Biochemist: A phenylalanine near the start of the target's chain stands out, with nanobody side chains gathered around it. The target is an RNA polymerase sigma-70 region 4 domain-containing protein from a Planctomycetaceae bacterium, possibly just one domain of it.

Target: MRLEQFTQIDPEVGDTIFKTHGLTYLERETVRLLFGLCGGYRKTREEITQYLGVSIDQVRLLEANAARKLKDVIV

Starting nanobody: QVQLAESGGGLVQAGGSLRLSCAASGRSISNALMGWFRQAPGKERDFVAGITHSGRTTYYADSVKGRFTITRDNYKNTLYLQMDSLKPEDTAVYYCKGNFVSLAVLTIDEVWGQGTLVTVSS

This is the structural model for those sequences.
């Protein structure tokens, strides 16, 4: 495990998020970018707007929907 | 808020052993990625060992593999580092770190302890 990976989500929790049924592509990408999954640094919401080509309001909606779908995930 | 407090550091002869503890308060470590880092004088803080929230996966820096063992006790809310076959090169301040995730708000709270000094004499 490299040092930059240790500033991210627990890999087992990351795997659980990745496998969670019901997340749309953009919801999954938003969570991936927020948590820095797959070796990247965590992105700010502003950075996510530019990376995904969506508005800040759309990012907040994607987060809210993803959080709702993930709130009961047990790891 | 979450606080981490290391203990167990001290002076030990080369070849000896020490067990470090990191007691957490404010949140359970049962959902946290936990780890140990160390910083020798004049050097950057380096990764030592890590353990996933479930304890199923452990990680070690090459320099300590086979000599150090990371464990967790979720009942006591405490992280441990068993350090065997200590070398003078292991002399450093050892820090506990926890990455606490909240899926309800999609955040990671990174928490560091204050550090505990380990000195290994030849």
């Amino acid at each position: 495990m490299r040092l930059e990976q240790f500033t991210q989500i627990d890999p087992e929790v990351g795997d659980t998020i990745f496998k969670t049924h019901g997340l749309t592509y953009l919801e999954r990408e938003t969570v991936r970018l927020l948590f820095g999954l797959c070796g990247g640094y965590r992105k700010t919401r502003e950075e996510i707007t530019q990376y995904l080509g969506v508005s800040i309001d759309q990012v907040r909606l994607l987060e809210a929907n993803a959080a709702r779908k993930l709130k009961d995930v047990i790891v | 808020q979450v606080q981490l407090a290391e203990s167990g550091g001290g002076l030990v002869q080369a070849g000896g052993s020490l067990r470090l503890s990191c007691a957490a308060s404010g949140r359970s470590i049962s959902n946290a990625l936990m780890g140990w880092f160390r910083q020798a004088p004049g050097k950057e803080r380096d990764f030592v060992a890590g353990i996933t929230h479930s304890g199923r996966t452990t990680y070690y820096a090459d320099s300590v593999k086979g000599r150090f063992t990371i464990t967790r006790d979720n009942y006591k809310n405490t992280l441990y580092l068993q350090m065997d076959s200590l070398k003078p090169e292991d002399t450093a301040v050892y820090y506990c770190k926890g990455n606490f995730v909240s899926l309800a708000v999609l955040t990671i709270d990174e928490v560091w302890g204050q550090g505990t000094l380990v000195t290994v004499s030849s």

Structural biologist: That is the target's Phe6. All structures and outcomes here come from computational prediction, not measurement. Numbering is sequential along each chain, with no antibody scheme. Mutations are in the nanobody, and the residues they contact belong to the target.

Biochemist: Take Ser28Thr with Leu33Lys, in CDR1. Ser28 has no steady contact, while Leu33 lies against Phe6, Asp10 and Pro11.

Structural biologist: The modelled interface improves greatly, making this the best design so far. Lys33 still touches Phe6 and Asp10, but adds a salt bridge to Asp10 and hydrogen bonds to the backbone of Phe6 and Gln8. Thr28 makes no steady contact, so lysine, a greasy stem with a charged tip, is the likelier cause, though it isn't tested alone.

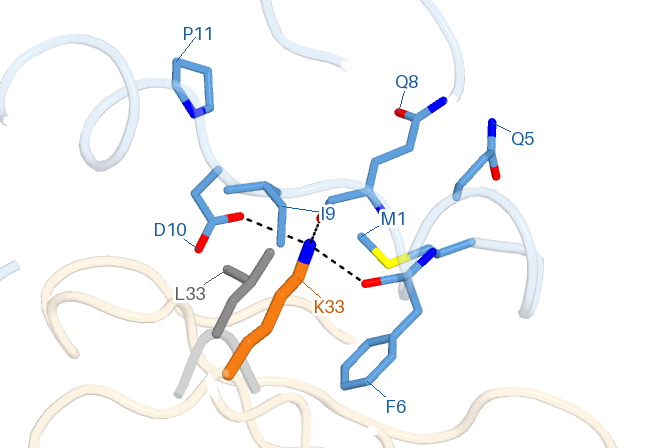
Leu33Lys near the target's Phe6, Gln8 and Asp10, with the old side chain gray, the new one orange and target residues blue. These views use one predicted model apiece and draw its polar contacts as dashes; the text counts only contacts that most of the models share.

Biochemist: Keeping both, what about Tyr59Val? This CDR2 tyrosine rests on Met1.

Structural biologist: That is expected to be a weaker binder. Valine still reaches Met1, but perhaps covers it less well than a broad ring.

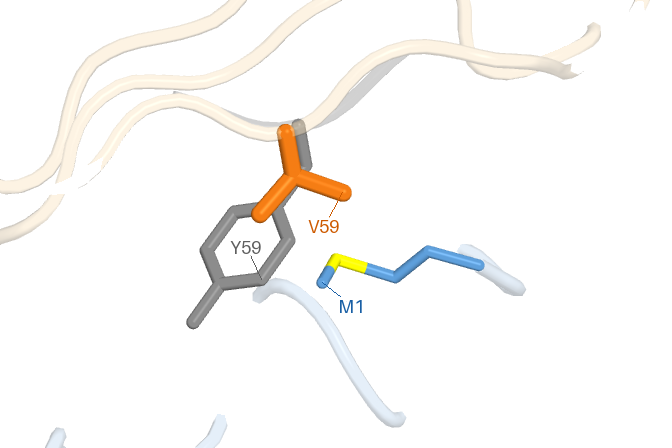
Tyr59Val beside the target's Met1.

Biochemist: And Val105Ile in CDR3, where valine only grazes Ala67?

Structural biologist: The prediction is essentially unchanged, so valine stays. Isoleucine also just brushes Ala67, and its extra carbon apparently finds little to cover.

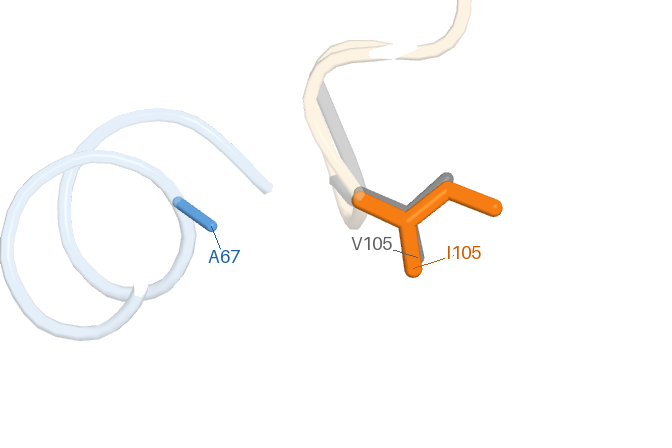
Val105Ile near the target's Ala67.

Biochemist: What does His53Arg do? In CDR2, histidine sits against Ile9, Asp10 and Val13, hydrogen bonding to Asp10 through side chain and backbone.

Structural biologist: The modelled interface deteriorates sharply, and no reliable pose emerges. Despite the acidic neighbour, a long arginine may not fit where the compact ring does.

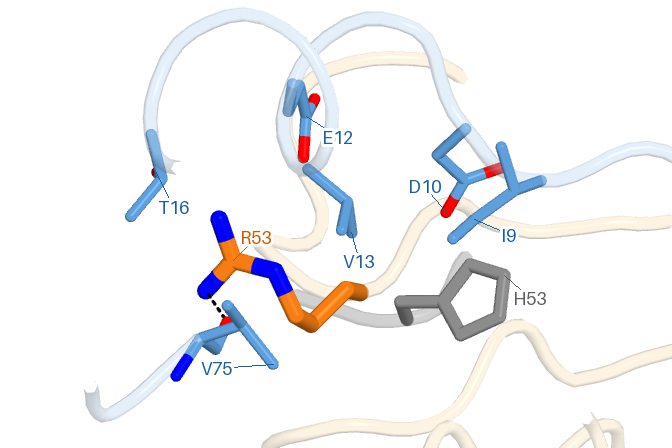
His53Arg with the target's Ile9, Asp10, Glu12 and Val13.

Biochemist: How about Ser54Asp with Leu103Ile? Ser54 hydrogen bonds to Glu12, and Leu103, in CDR3, nestles against Ile17, Phe35, Val73 and Val75.

Structural biologist: A weaker binder is expected. Asp54 puts a negative charge beside Glu12, while Ile103 keeps Ile17 and gains Leu70 but loses the rest. Repulsion, poorer packing or both could be responsible.

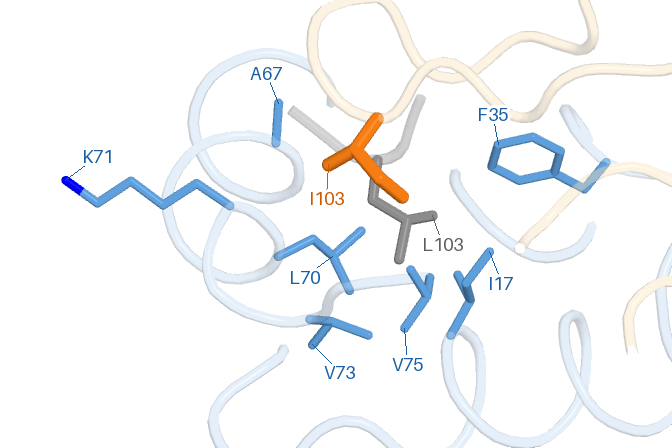
Leu103Ile among the target's Ile17, Phe35, Leu70, Val73 and Val75.

Biochemist: Suppose Leu103His comes with Ile108Phe. Leucine occupies that same hydrophobic patch, and Ile108 touches Ile9, Phe35 and Arg42.

Structural biologist: This is expected to be a much weaker binder, with no dependable placement. Histidine may be too polar for the patch, or phenylalanine too bulky at 108.

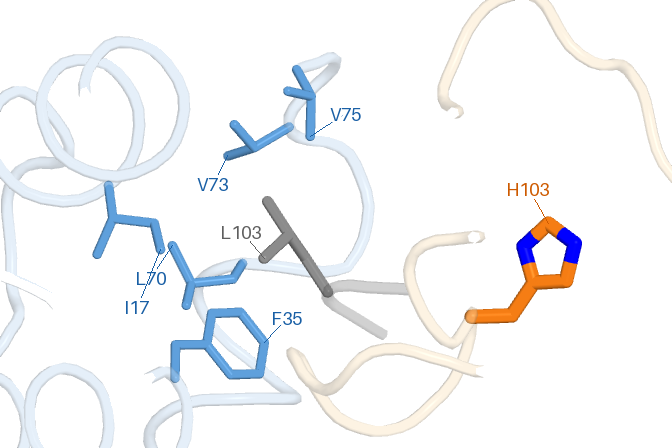
Leu103His laid onto the earlier design's pose, near the target's Ile17, Phe35, Val73 and Val75.

Biochemist: And Val101Pro with Val105Lys? The first valine leans on Phe35, and the second skims Ala67.

Structural biologist: Here the modelled interface deteriorates badly, leaving the pose uncertain. Proline could distort CDR3, or the new charge could be unwelcome; the pairing can't distinguish them.

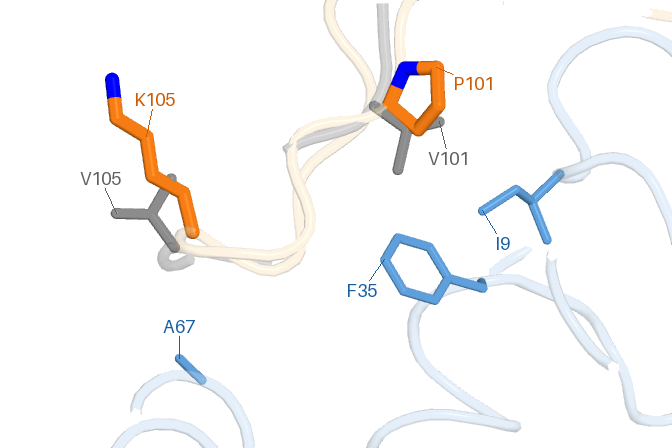
Val101Pro and Val105Lys with the target's Ile9, Phe35 and Ala67.

Biochemist: Consider Ser102Asn with Leu103Phe. Ser102 hardly meets Phe35, and Leu103 contacts Ile17, Phe35, Val73 and Val75.

Structural biologist: It is expected to be a stronger binder and becomes the best design so far. Phe103 spans Val13, Phe35, Leu70, Val73 and Val75, while Asn102 has no steady partner. Elsewhere, the nanobody's Asn31 gains a hydrogen bond to the backbone of Val73, and its Thr52 and Ser54 gain bonds to Glu12. The ring plausibly fills the patch better, though its effect isn't isolated.

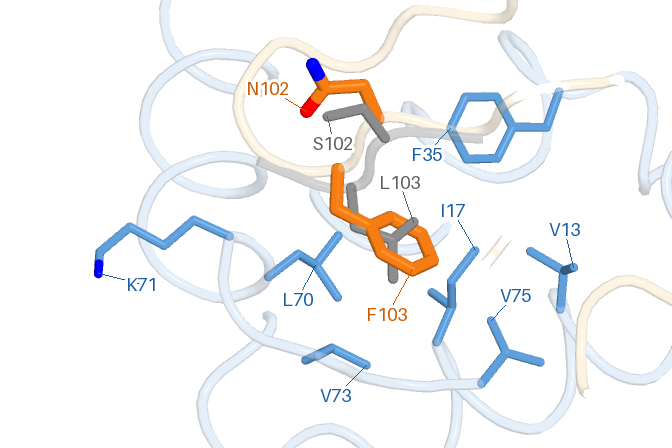
Leu103Phe and Ser102Asn with the target's Val13, Phe35, Leu70, Val73 and Val75.

Biochemist: From that design, what of Lys33Tyr with Phe103Ser? Lysine holds Asp10 and the nearby backbone, and phenylalanine covers the hydrophobic patch.

Structural biologist: A far weaker binder is expected, with no convincing pose. Tyrosine cannot form the salt bridge and serine is small and polar, so either could explain it.

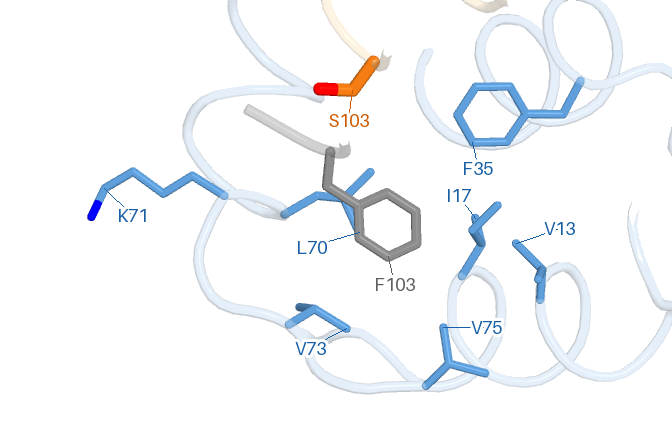
Phe103Ser laid onto the earlier design's pose, near the target's Val13, Phe35, Leu70 and Val73.

Biochemist: And Thr52Leu with Leu106Tyr? Thr52 touches Asp10 and hydrogen bonds to Glu12. Leu106, in CDR3, lies on the target's helical Val31, Leu34, Glu63 and Ala67.

Structural biologist: The modelled interface deteriorates severely, and the nanobody can't be placed with confidence. Leucine lacks threonine's hydroxyl, and tyrosine may crowd the helices.

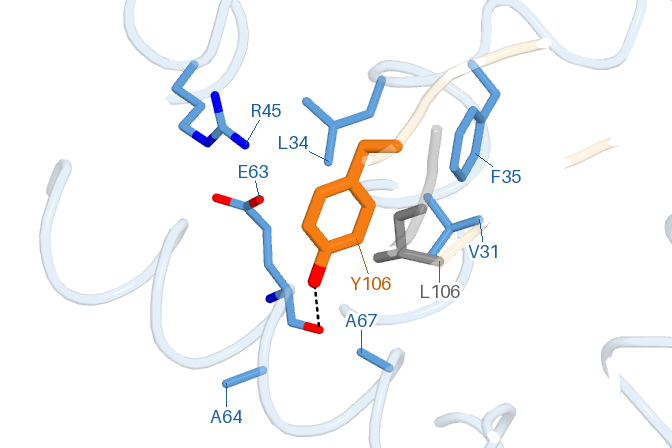
Leu106Tyr with the target's Val31, Leu34, Glu63 and Ala67.

Biochemist: What about Lys33Asn with His53Tyr? Both original residues bond to Asp10, and histidine now also makes a backbone hydrogen bond to Glu12.

Structural biologist: That is expected to be a much weaker binder, without a trustworthy pose. Asparagine is shorter than lysine and uncharged, while tyrosine is larger than histidine, so the hold on Asp10 may suffer from either side.

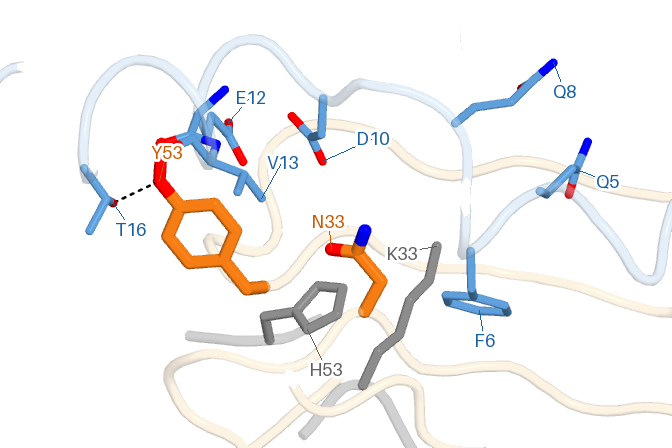
His53Tyr and Lys33Asn near the target's Phe6, Gln8, Asp10 and Glu12.

Biochemist: Take Leu106Gly with Thr107Ala. Leucine sits against the helices, while threonine scarcely reaches Phe35.

Structural biologist: The modelled interface deteriorates steeply, and no clear pose remains. Glycine removes the packing side chain and loosens the loop, making it the likelier cause, though alanine may contribute.

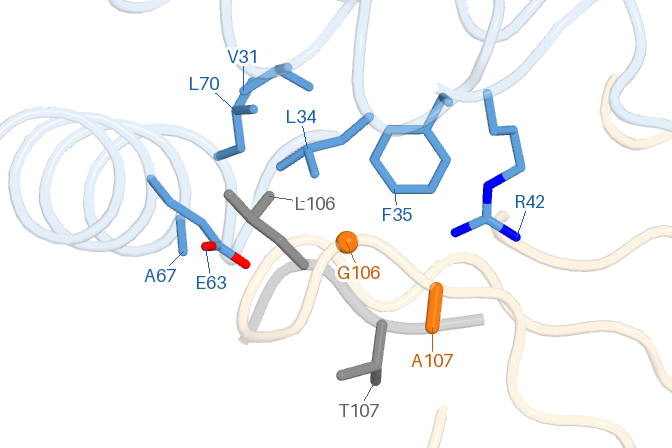
Leu106Gly and Thr107Ala with the target's Val31, Leu34, Phe35 and Ala67.

Biochemist: How does Val105Leu fare, given valine's glancing contact with Ala67?

Structural biologist: The modelled interface holds about level, and valine stays. Leucine has no steady contact, which suggests this position is peripheral.

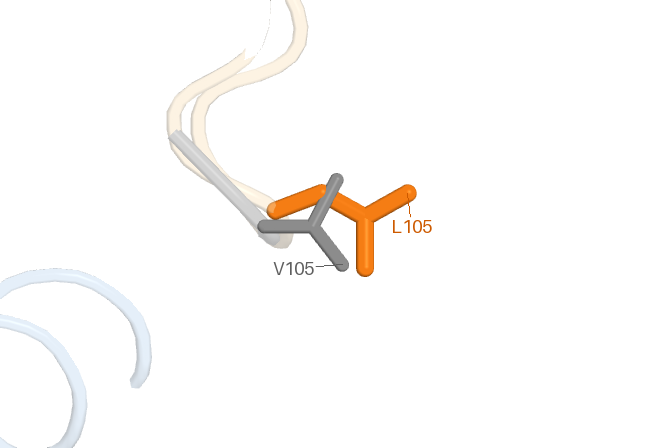
Val105Leu, with no target residue close enough to be drawn.

Biochemist: And Tyr59Gln with Phe103Trp? Tyrosine rests on Met1, and phenylalanine on Val13, Phe35, Leu70, Val73 and Val75.

Structural biologist: Expect a weaker binder. Gln59 still touches Met1. Trp103 gains Ile17, Lys71 and a hydrogen bond to the backbone of Val73, but loses Val13 and Val75. The nanobody's Lys33 also loses its salt bridge and its bond to Gln8. The larger ring may shift the fit, but replacing Tyr59 was already unfavorable with valine.

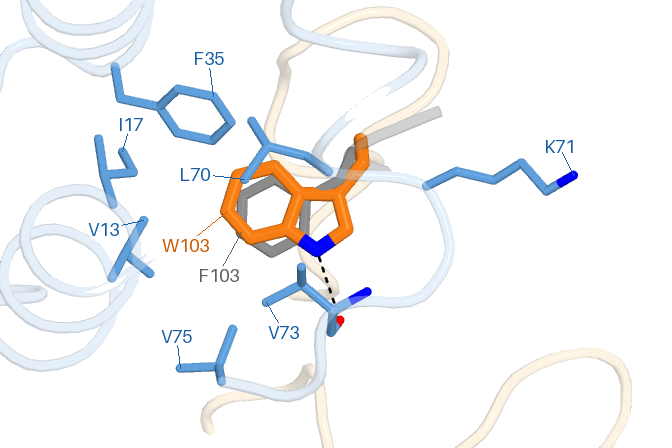
Phe103Trp among the target's Ile17, Phe35, Leu70, Lys71 and Val73.

Biochemist: What happens with Asn31Phe and Arg56Lys? Asn31, in CDR1, hydrogen bonds to the backbone of Val73 and Val75. Arg56, in CDR2, forms a salt bridge with Glu12 and bonds to the backbone of Val75.

Structural biologist: The modelled interface deteriorates drastically, with no credible pose. Phenylalanine's ring cannot replace those hydrogen bonds, and lysine keeps the charge but may not reach both partners.

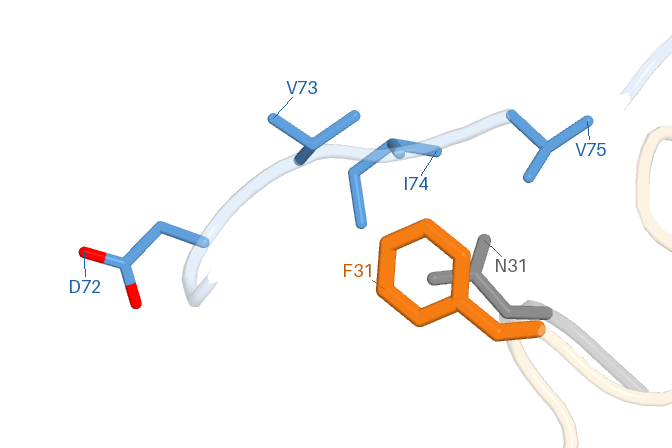
Asn31Phe laid onto the earlier design's pose, near the target's Val73, Ile74 and Val75.

Biochemist: And Met34Leu in CDR1, where methionine makes only faint contact with Phe6?

Structural biologist: The modelled interface improves, and the mutation is kept. Leucine is just as marginal to Phe6. The nanobody's Leu106 regains Phe35, while its Ser54 loses a backbone bond to Glu12. These contacts don't clearly explain the gain; the effect may be indirect.

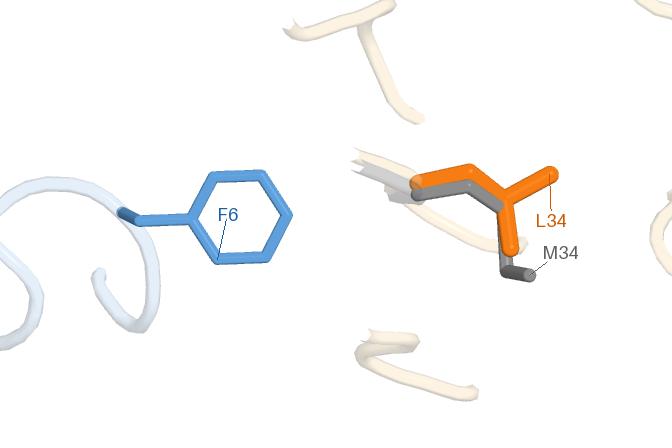
Met34Leu near the target's Phe6.

Biochemist: Which design comes out best overall?

Structural biologist: That one, carrying Ser28Thr, Leu33Lys, Met34Leu, Ser102Asn and Leu103Phe. Its interface is confidently predicted, and it is expected to be a far stronger binder than the starting nanobody.

Final nanobody: QVQLAESGGGLVQAGGSLRLSCAASGRTISNAKLGWFRQAPGKERDFVAGITHSGRTTYYADSVKGRFTITRDNYKNTLYLQMDSLKPEDTAVYYCKGNFVNFAVLTIDEVWGQGTLVTVSS

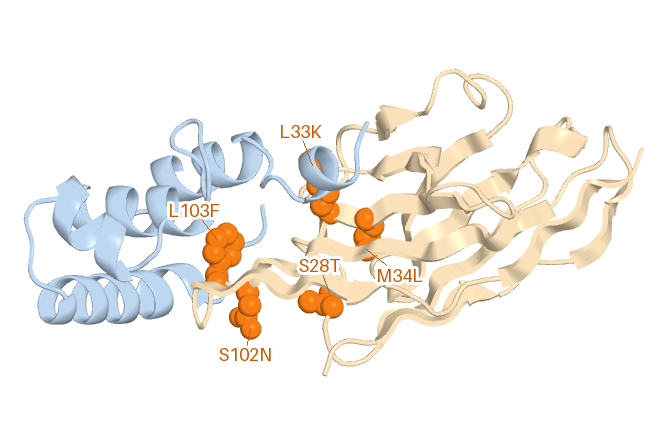
The final complex, with the target pale blue, the nanobody pale orange and side chains that differ from the start as orange spheres.

Biochemist: So what does this target want from a binder?

Structural biologist: The predictions favor polar partners for the target's Asp10 and Glu12: the nanobody's Lys33 and His53 for the former, and Thr52, Ser54 and Arg56 for the latter. Its Asn31 bonds to the backbone at the target's tail. Around the target's Phe35, they favor hydrophobic CDR3 side chains: phenylalanine at 103, leucine at 106, and the existing Val101 and Ile108. The nanobody's Phe37 and Lys97 cover the target's Leu3 and Phe6. Tyrosine is preferred at 59 and leucine at 34, while 105 tolerates the similar aliphatic residues tried.

Of the single mutations, avoid arginine at 53 and valine at 59. The paired ones argue less firmly against an acid at 54, polar residues or tryptophan at 103, glycine or tyrosine at 106, proline at 101, and giving up the bonding side chains at 31, 33 and 52. Whether any of these designs really binds remains unknown.